Side-chain requirements of a minibinder against adenosylcobinamide kinase

The target is adenosylcobinamide kinase from Bacillaceae, an enzyme of cobalamin biosynthesis, or possibly one domain of it. The site comprises one face of a helix, the loop leading into it and the neighbouring strands. The binder has 92 residues. All structures and binding effects described here are computed, and none is measured.

Target sequence: MLVFVTGGVRSGKSAAAEAFVQKLMTNRAVYLATSRVTDHEMQERISLHQQQRNDSNLSWSTLEVPKDLSGIYSSIQETDVILLDCATNWLANELFTKEEKWQSHLKANELFNKMVGVIHQLNERCQHLIIVSNELFEESVLKGPTFTYMKLLGQIHQEIVNQADLAICVEAGISCYYKGDETAWQ

Starting binder sequence: MEVDKYGLLFYARQFFRLLQSESSFEHPEYVELATEVLRQLIAHGFLKDPEVEELIEEVVKNFKEGNKEGFIKARDRLQERLEKNGIKTYPQ

In the starting model, the binder's first helix places Phe10 among target Phe4, Thr6, His157, Val161 and Tyr178, while Tyr11, Phe15 and Leu18 lie along the target's helix and loop. The second helix rests on target Phe147 and Lys151. Each variant is made from the running best, initially this design, and compared with it.

With Leu9 to Val, Phe10 to Ile, Leu18 to Met and Glu29 to Gln in place, the target is predicted to be engaged about as well as before. The pose shifts, and the smaller Ile10 retains only target Tyr178 from the pocket that phenylalanine occupied. Residue 18 moves from target Leu136 to Met150, residue 29 stays on Phe147, and residue 9 makes no steady contact in either form. The contacts do not explain why the thinner packing costs so little, and the starting design is retained.

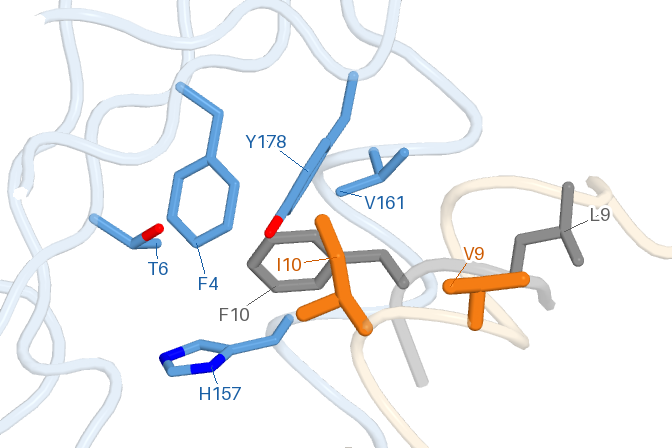
Binder Phe10 to Ile and Leu9 to Val, with old side chains in gray, new ones in orange, and target Phe4, Thr6, His157, Val161 and Tyr178 in blue. Dashes in these pictures mark polar contacts in a single prediction; only those that persist from model to model count as bonds in the text.

A binder carrying Asp4 to Thr, Arg17 to Val, Ser21 to Tyr and Tyr30 to Ile roughly matches the running best in predicted binding. The pose again shifts. Thr4 hydrogen-bonds to target Asn162, Tyr21 to the backbone of Phe137, and Ile30 packs against Leu142, Phe147 and Met150. Val17 reaches target Phe137 but gives up the arginine's salt bridge to Glu135. Gains and losses may cancel, and none of these mutations is kept.

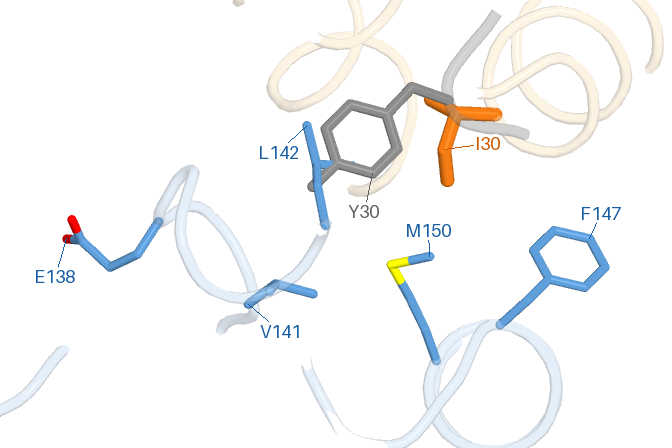
Binder Tyr30 to Ile beside target Glu138, Val141, Leu142, Phe147 and Met150.

Phe15 to Trp is predicted to be favorable for binding. The phenylalanine lay against target Leu136 and Gly154, whereas the larger indole reaches Phe147, Met150 and the side chain of Lys151. Binder Gln14 now packs on target Leu136, and binder Tyr30 on Phe147. This single mutation accounts for the gain, probably by covering more of the nonpolar helix face, and the variant becomes the running best.

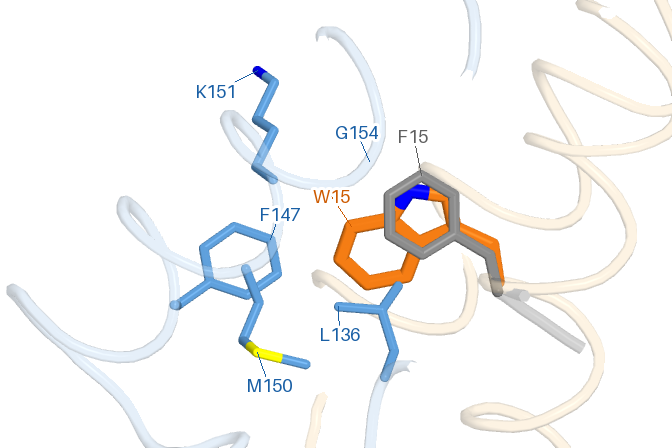
Binder Phe15 to Trp with target Leu136, Phe147, Met150, Lys151 and Gly154.

After Gly7 to Leu, Phe10 to Tyr, Ser23 to Trp and Leu33 to Ala, the modelled interface is plausibly far less stable. No reliable placement of the binder emerges, so only the old contacts can be read. Gly7 lay close to target Gln158 and Val161, Phe10 occupied its largely nonpolar pocket, Leu33 covered Phe147 and Lys151, and Ser23 had no steady partner. Crowding, a buried hydroxyl and lost packing are all possible causes, and the variant is discarded.

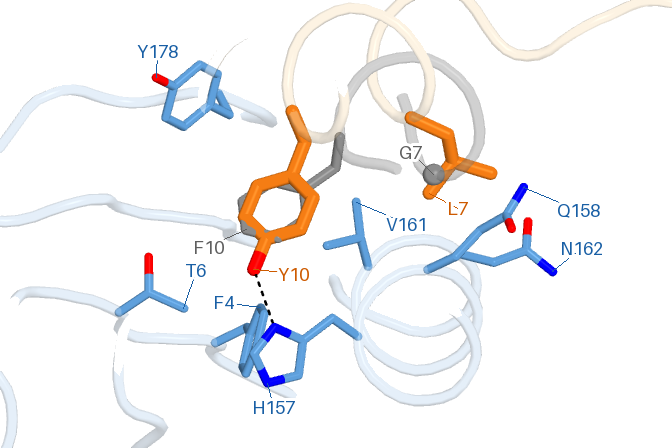
Binder Phe10 to Tyr and Gly7 to Leu near target Phe4, Thr6, His157, Gln158, Val161, Asn162 and Tyr178.

In predicted binding, the Gln14 to Glu variant is essentially unchanged. The glutamate preserves the contact with target Leu136 and adds packing and a hydrogen bond with His157. The cost of removing water from a carboxylate may offset that bond. Gln14 remains in the running best.

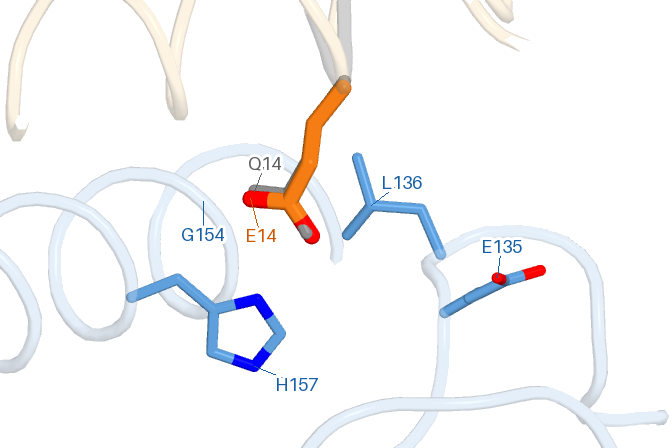
Binder Gln14 to Glu with target Glu135, Leu136, Gly154 and His157.

With Gly7 to Leu and Arg13 to Ile in place, the target is predicted to be engaged far worse than by the running best. Again the binder finds no dependable pose. Arg13 had formed a salt bridge with target Glu135 and a hydrogen bond with Tyr178, neither of which an isoleucine side chain can make. Both variants containing Leu7 lose their pose, suggesting too little room beside target Gln158 and Val161, although neither tests that mutation alone. The pair is dropped.

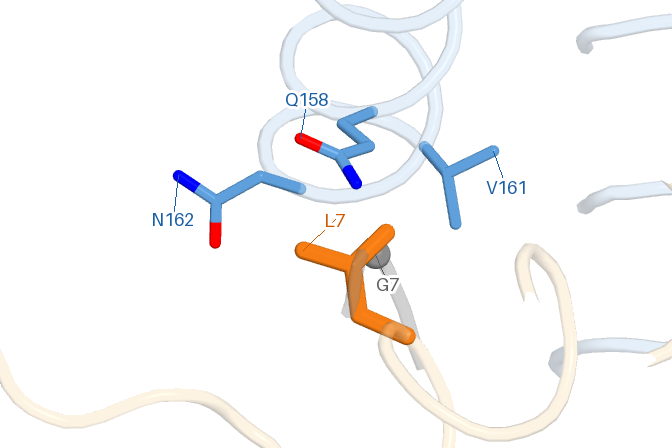
Binder Gly7 to Leu facing target Gln158, Val161 and Asn162.

A binder carrying Asp4 to Asn and Gln40 to Thr performs about as well as the running best in the prediction. Neutralizing residue 4 removes a salt bridge to target Lys179, but the amide hydrogen-bonds to the backbone of Asn162, and the backbone of binder Gly7 also bonds to that residue. Position 40 has no steady target contact before or after. The exchange of polar interactions appears even and is not carried forward.

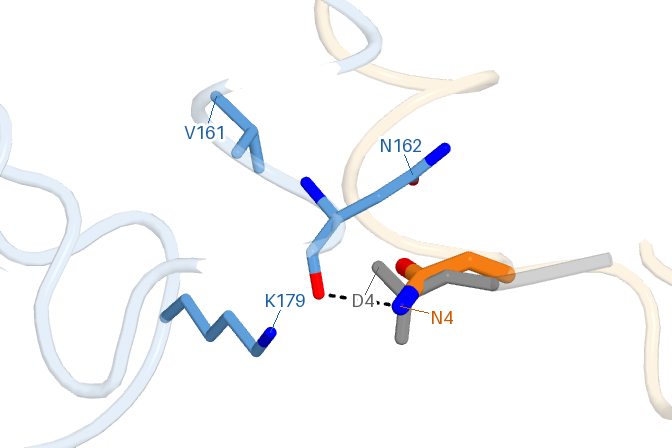
Binder Asp4 to Asn with target Val161, Asn162 and Lys179.

Phe10 to Trp together with Tyr30 to Asp is predicted to be unfavorable for binding. The resulting pose is too uncertain to interpret. Tryptophan may be too large for the pocket between target Phe4, Val161 and Tyr178, while aspartate puts a charge where an aromatic ring lay on Phe147. Either could be responsible, and both are set aside.

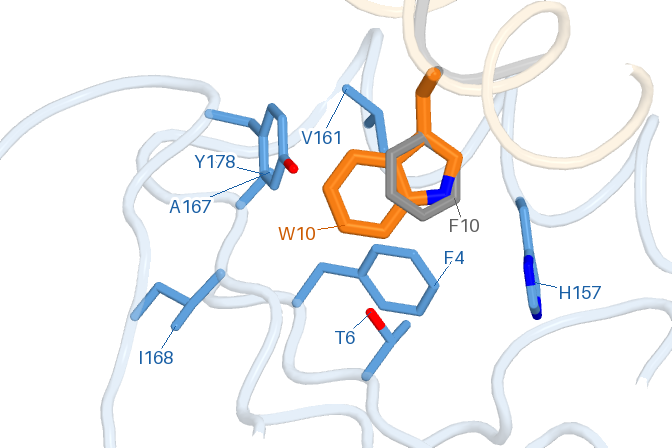
Binder Phe10 to Trp among target Phe4, Thr6, His157, Val161, Ala167, Ile168 and Tyr178.

After Asp4 to Leu, Gln14 to Met and Arg17 to Trp, the modelled interface is plausibly as stable as before. Met14 extends from target Leu136 to Phe137 and Met150, but Leu4 and Trp17 find no steady partners, and the salt bridges to Lys179 and Glu135 disappear. In the shifted pose, binder Val3 settles on the target helix while Phe10 leaves target Phe4 and Val161. The added hydrophobicity seems only to redistribute contact, so the running best stands.

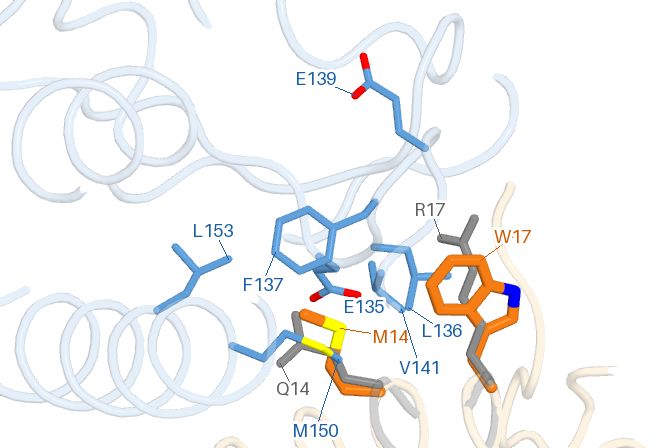
Binder Gln14 to Met and Arg17 to Trp, with the old binder laid onto the new pose, near target Glu135, Leu136, Phe137, Met150 and Leu153.

The variant combining Glu2 to Asp, Asp4 to Asn and Tyr11 to Gly is greatly improved in predicted binding. Residue 2 stays clear of the target, and Asn4 and Gly7 repeat the hydrogen bonds to target Asn162 seen in an earlier, neutral variant. Tyr11 had lain across target Gly154, Gln155 and Gln158, whereas glycine only grazes Gln158. Binder Gln14 now packs on target Gly154 and hydrogen-bonds to its backbone. Removing the ring may let the two helices sit closer, but no variant isolates that change. All three mutations enter the running best.

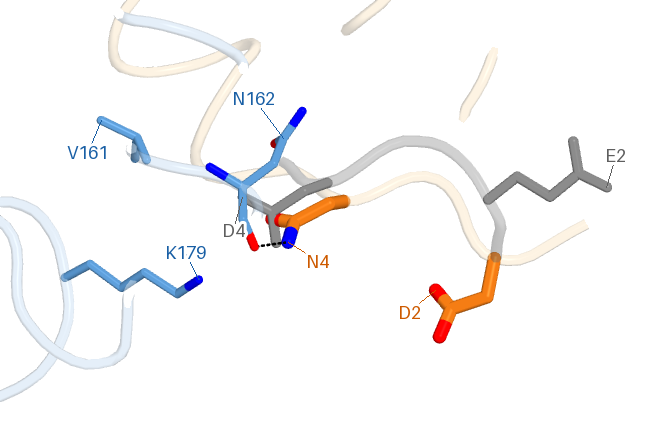
Binder Asp4 to Asn and Glu2 to Asp, with target Val161, Asn162 and Lys179.

With Met1 to Ser and Gly7 to Ala in place, the target is expected to be engaged about as well as by the running best. Residue 1 makes no steady contact either way. Ala7 packs on target Gln158 and Asn162, and its backbone hydrogen bond switches from Asn162 to Gln158. A methyl group thus seems to fit where leucine may not, but brings no clear benefit, and neither mutation is adopted.

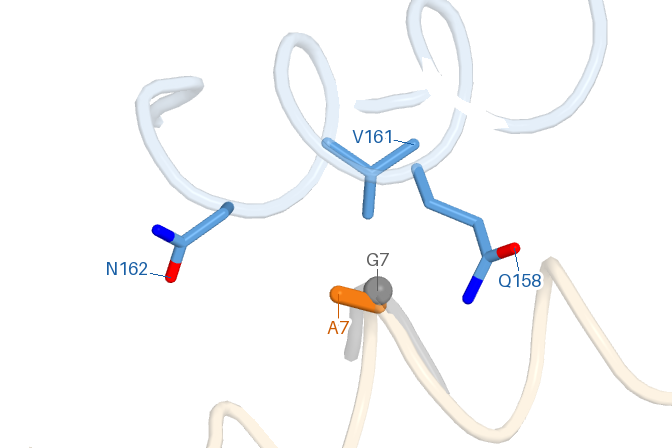
Binder Gly7 to Ala with target Gln158, Val161 and Asn162.

A binder carrying Arg13 to Gln and Tyr90 to Glu underperforms the running best in predicted binding. Arg13 packed along target Tyr178, which the shorter glutamine scarcely reaches. Tyr90 rested on target Glu171, and its replacement loses that contact, perhaps through repulsion between like charges. New hydrogen bonds from the backbone of binder Leu9 and Phe10 to target Tyr178 apparently do not compensate, and the variant is not kept.

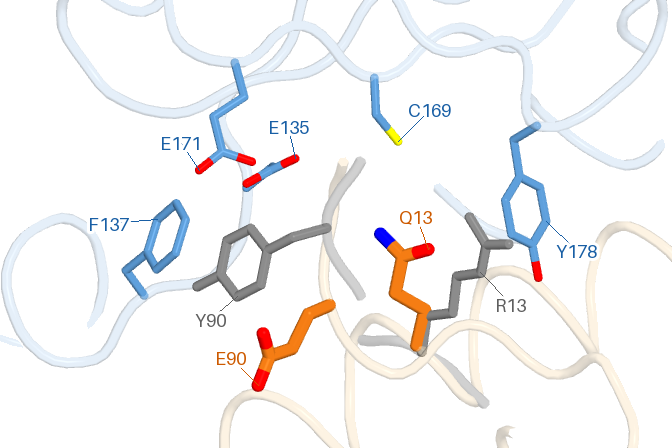
Binder Arg13 to Gln and Tyr90 to Glu with target Glu135, Phe137, Cys169, Glu171 and Tyr178.

The combination of Tyr6 to Pro, Arg13 to Tyr, Gln14 to Glu and Ser21 to Leu is computed to be favorable for binding. Pro6 maintains the packing on target Lys179, Tyr13 lies against Phe137 and Cys169, and Leu21 brushes Phe137 and Leu142. Glu14 exchanges hydrogen bonds with target Gly154 and Gln158 for bonds with His157 and the Leu136 backbone. The binder's backbone also bonds to target Tyr178, while Asn4 loosens from Asn162. Closer engagement of the target loop may explain the gain, but Glu14 alone was neutral in an earlier background, so the credit belongs to the set, which becomes the running best.

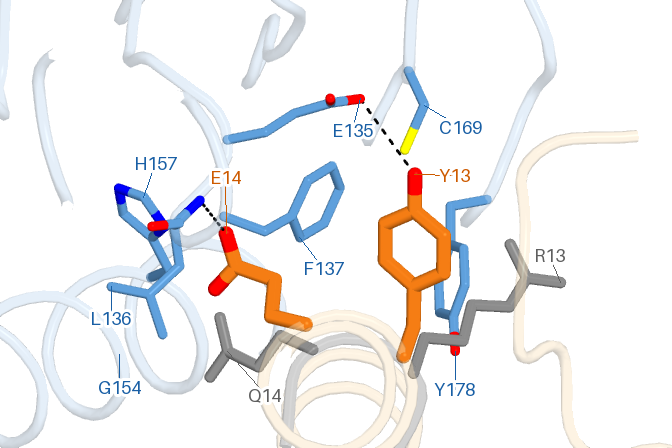
Binder Gln14 to Glu and Arg13 to Tyr with target Leu136, Phe137, His157, Cys169 and Tyr178.

After Asn4 to Gly, Gly11 to Glu and Leu21 to Tyr, the modelled interface is plausibly less stable. Residue 4 remains marginal, and Tyr21 packs on target Glu138. Glu11 packs on target Gly154 and hydrogen-bonds to Gln158, yet binder Tyr13 loses target Phe137 and Glu14 loses its bond to the Leu136 backbone. A side chain at position 11 may prop the helix away from the loop, which would agree with the earlier gain when Tyr11 was removed. These mutations are rejected.

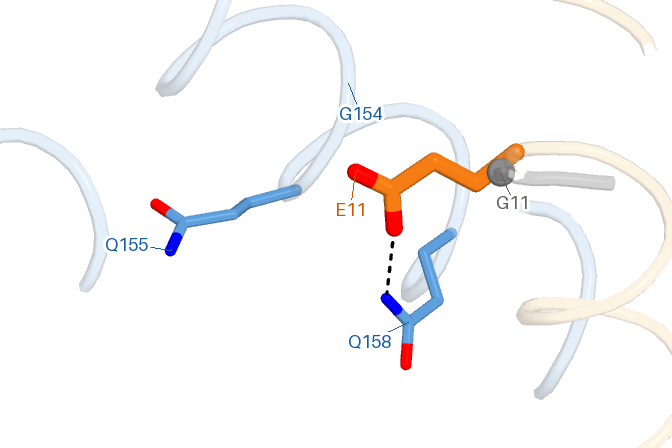
Binder Gly11 to Glu against target Gly154, Gln155 and Gln158.

Predicted binding of the variant with Met1 to Ser and Leu18 to Val is improved. Ser1 again has no steady target contact. Leu18 spanned target Phe137 and Met150, whereas the shorter valine sits on Leu136 and Phe137. Binder Trp15 moves onto target Met150 and away from Lys151 and Gly154. Valine may leave the indole more room, an inference consistent with Ser1 having appeared in a neutral variant, although Val18 is not tested alone. Both mutations are carried forward.

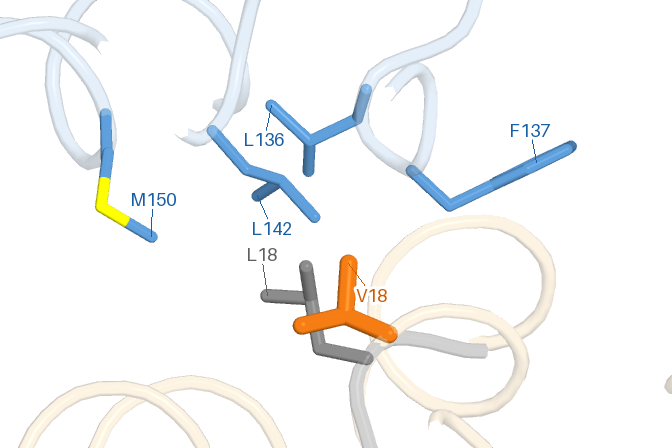
Binder Leu18 to Val with target Leu136, Phe137, Leu142 and Met150.

With Lys5 to Asn, Glu29 to Trp and Leu33 to Asp in place, the target is predicted to be engaged worse than by the running best. Asn5 gains a hydrogen bond to target Asn162, and Trp29 packs on Phe147 as the glutamate did. Asp33 still touches target Phe147 but loses the leucine's packing on Lys151 and forms no salt bridge with it. An unpaired charge against an aromatic ring is a possible cause, though not an isolated one. The running best is unchanged.

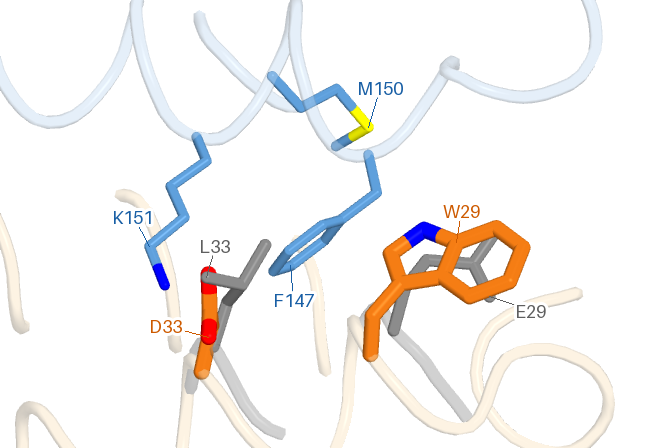
Binder Leu33 to Asp and Glu29 to Trp with target Phe147, Met150 and Lys151.

The best design overall is therefore the variant that introduced Ser1 and Val18, which also carries Asp2, Asn4, Pro6, Gly11, Tyr13, Glu14, Trp15 and Leu21. It is predicted to bind far better than the starting design, and its interface is modelled with confidence.

Final binder sequence: SDVNKPGLLFGAYEWFRVLQLESSFEHPEYVELATEVLRQLIAHGFLKDPEVEELIEEVVKNFKEGNKEGFIKARDRLQERLEKNGIKTYPQ

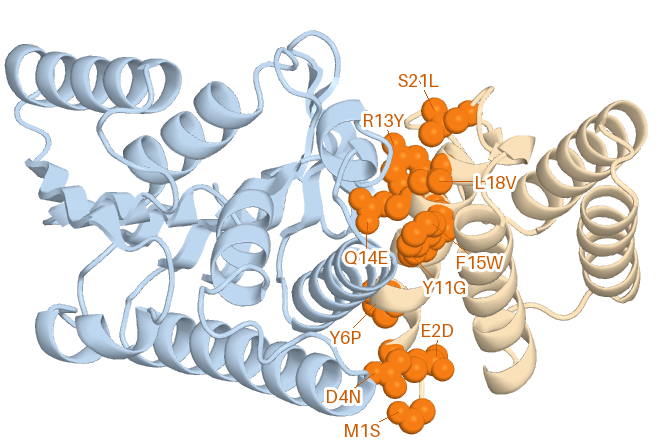
The final complex, with the target in pale blue, the binder in pale orange and side chains that differ from the start as orange spheres.

For this target, the predictions favor a first helix that combines nonpolar packing with very small residues facing the target helix. Binder Phe10 suits the pocket formed by target Phe4, His157, Val161, Cys169 and Tyr178. Tryptophan at position 15, the only mutation shown to help on its own, covers target Leu136 and Met150, and Tyr13 and a compact Val18 lie against Phe137. Position 7 appears to need glycine or alanine, and position 11 is best as glycine among the residues tried. Polar anchoring comes from binder Glu14 to target His157 and the Leu136 backbone, from the Gly7 backbone to Asn162, and from Lys88 to Tyr177 and Tyr178. On the second helix, Tyr30 and Leu33 cover the patch formed by target Leu142, Phe147, Met150 and Lys151.

The predictions disfavor variants with leucine at binder position 7, tyrosine or tryptophan at 10, glutamate at 11, isoleucine or glutamine at 13, aspartate at 30 or 33, or glutamate at 90, although each was tested alongside other mutations. Additional hydrogen bonds or hydrophobic bulk do not reliably improve predicted binding, and close fit along the target's helix and loop appears to matter more.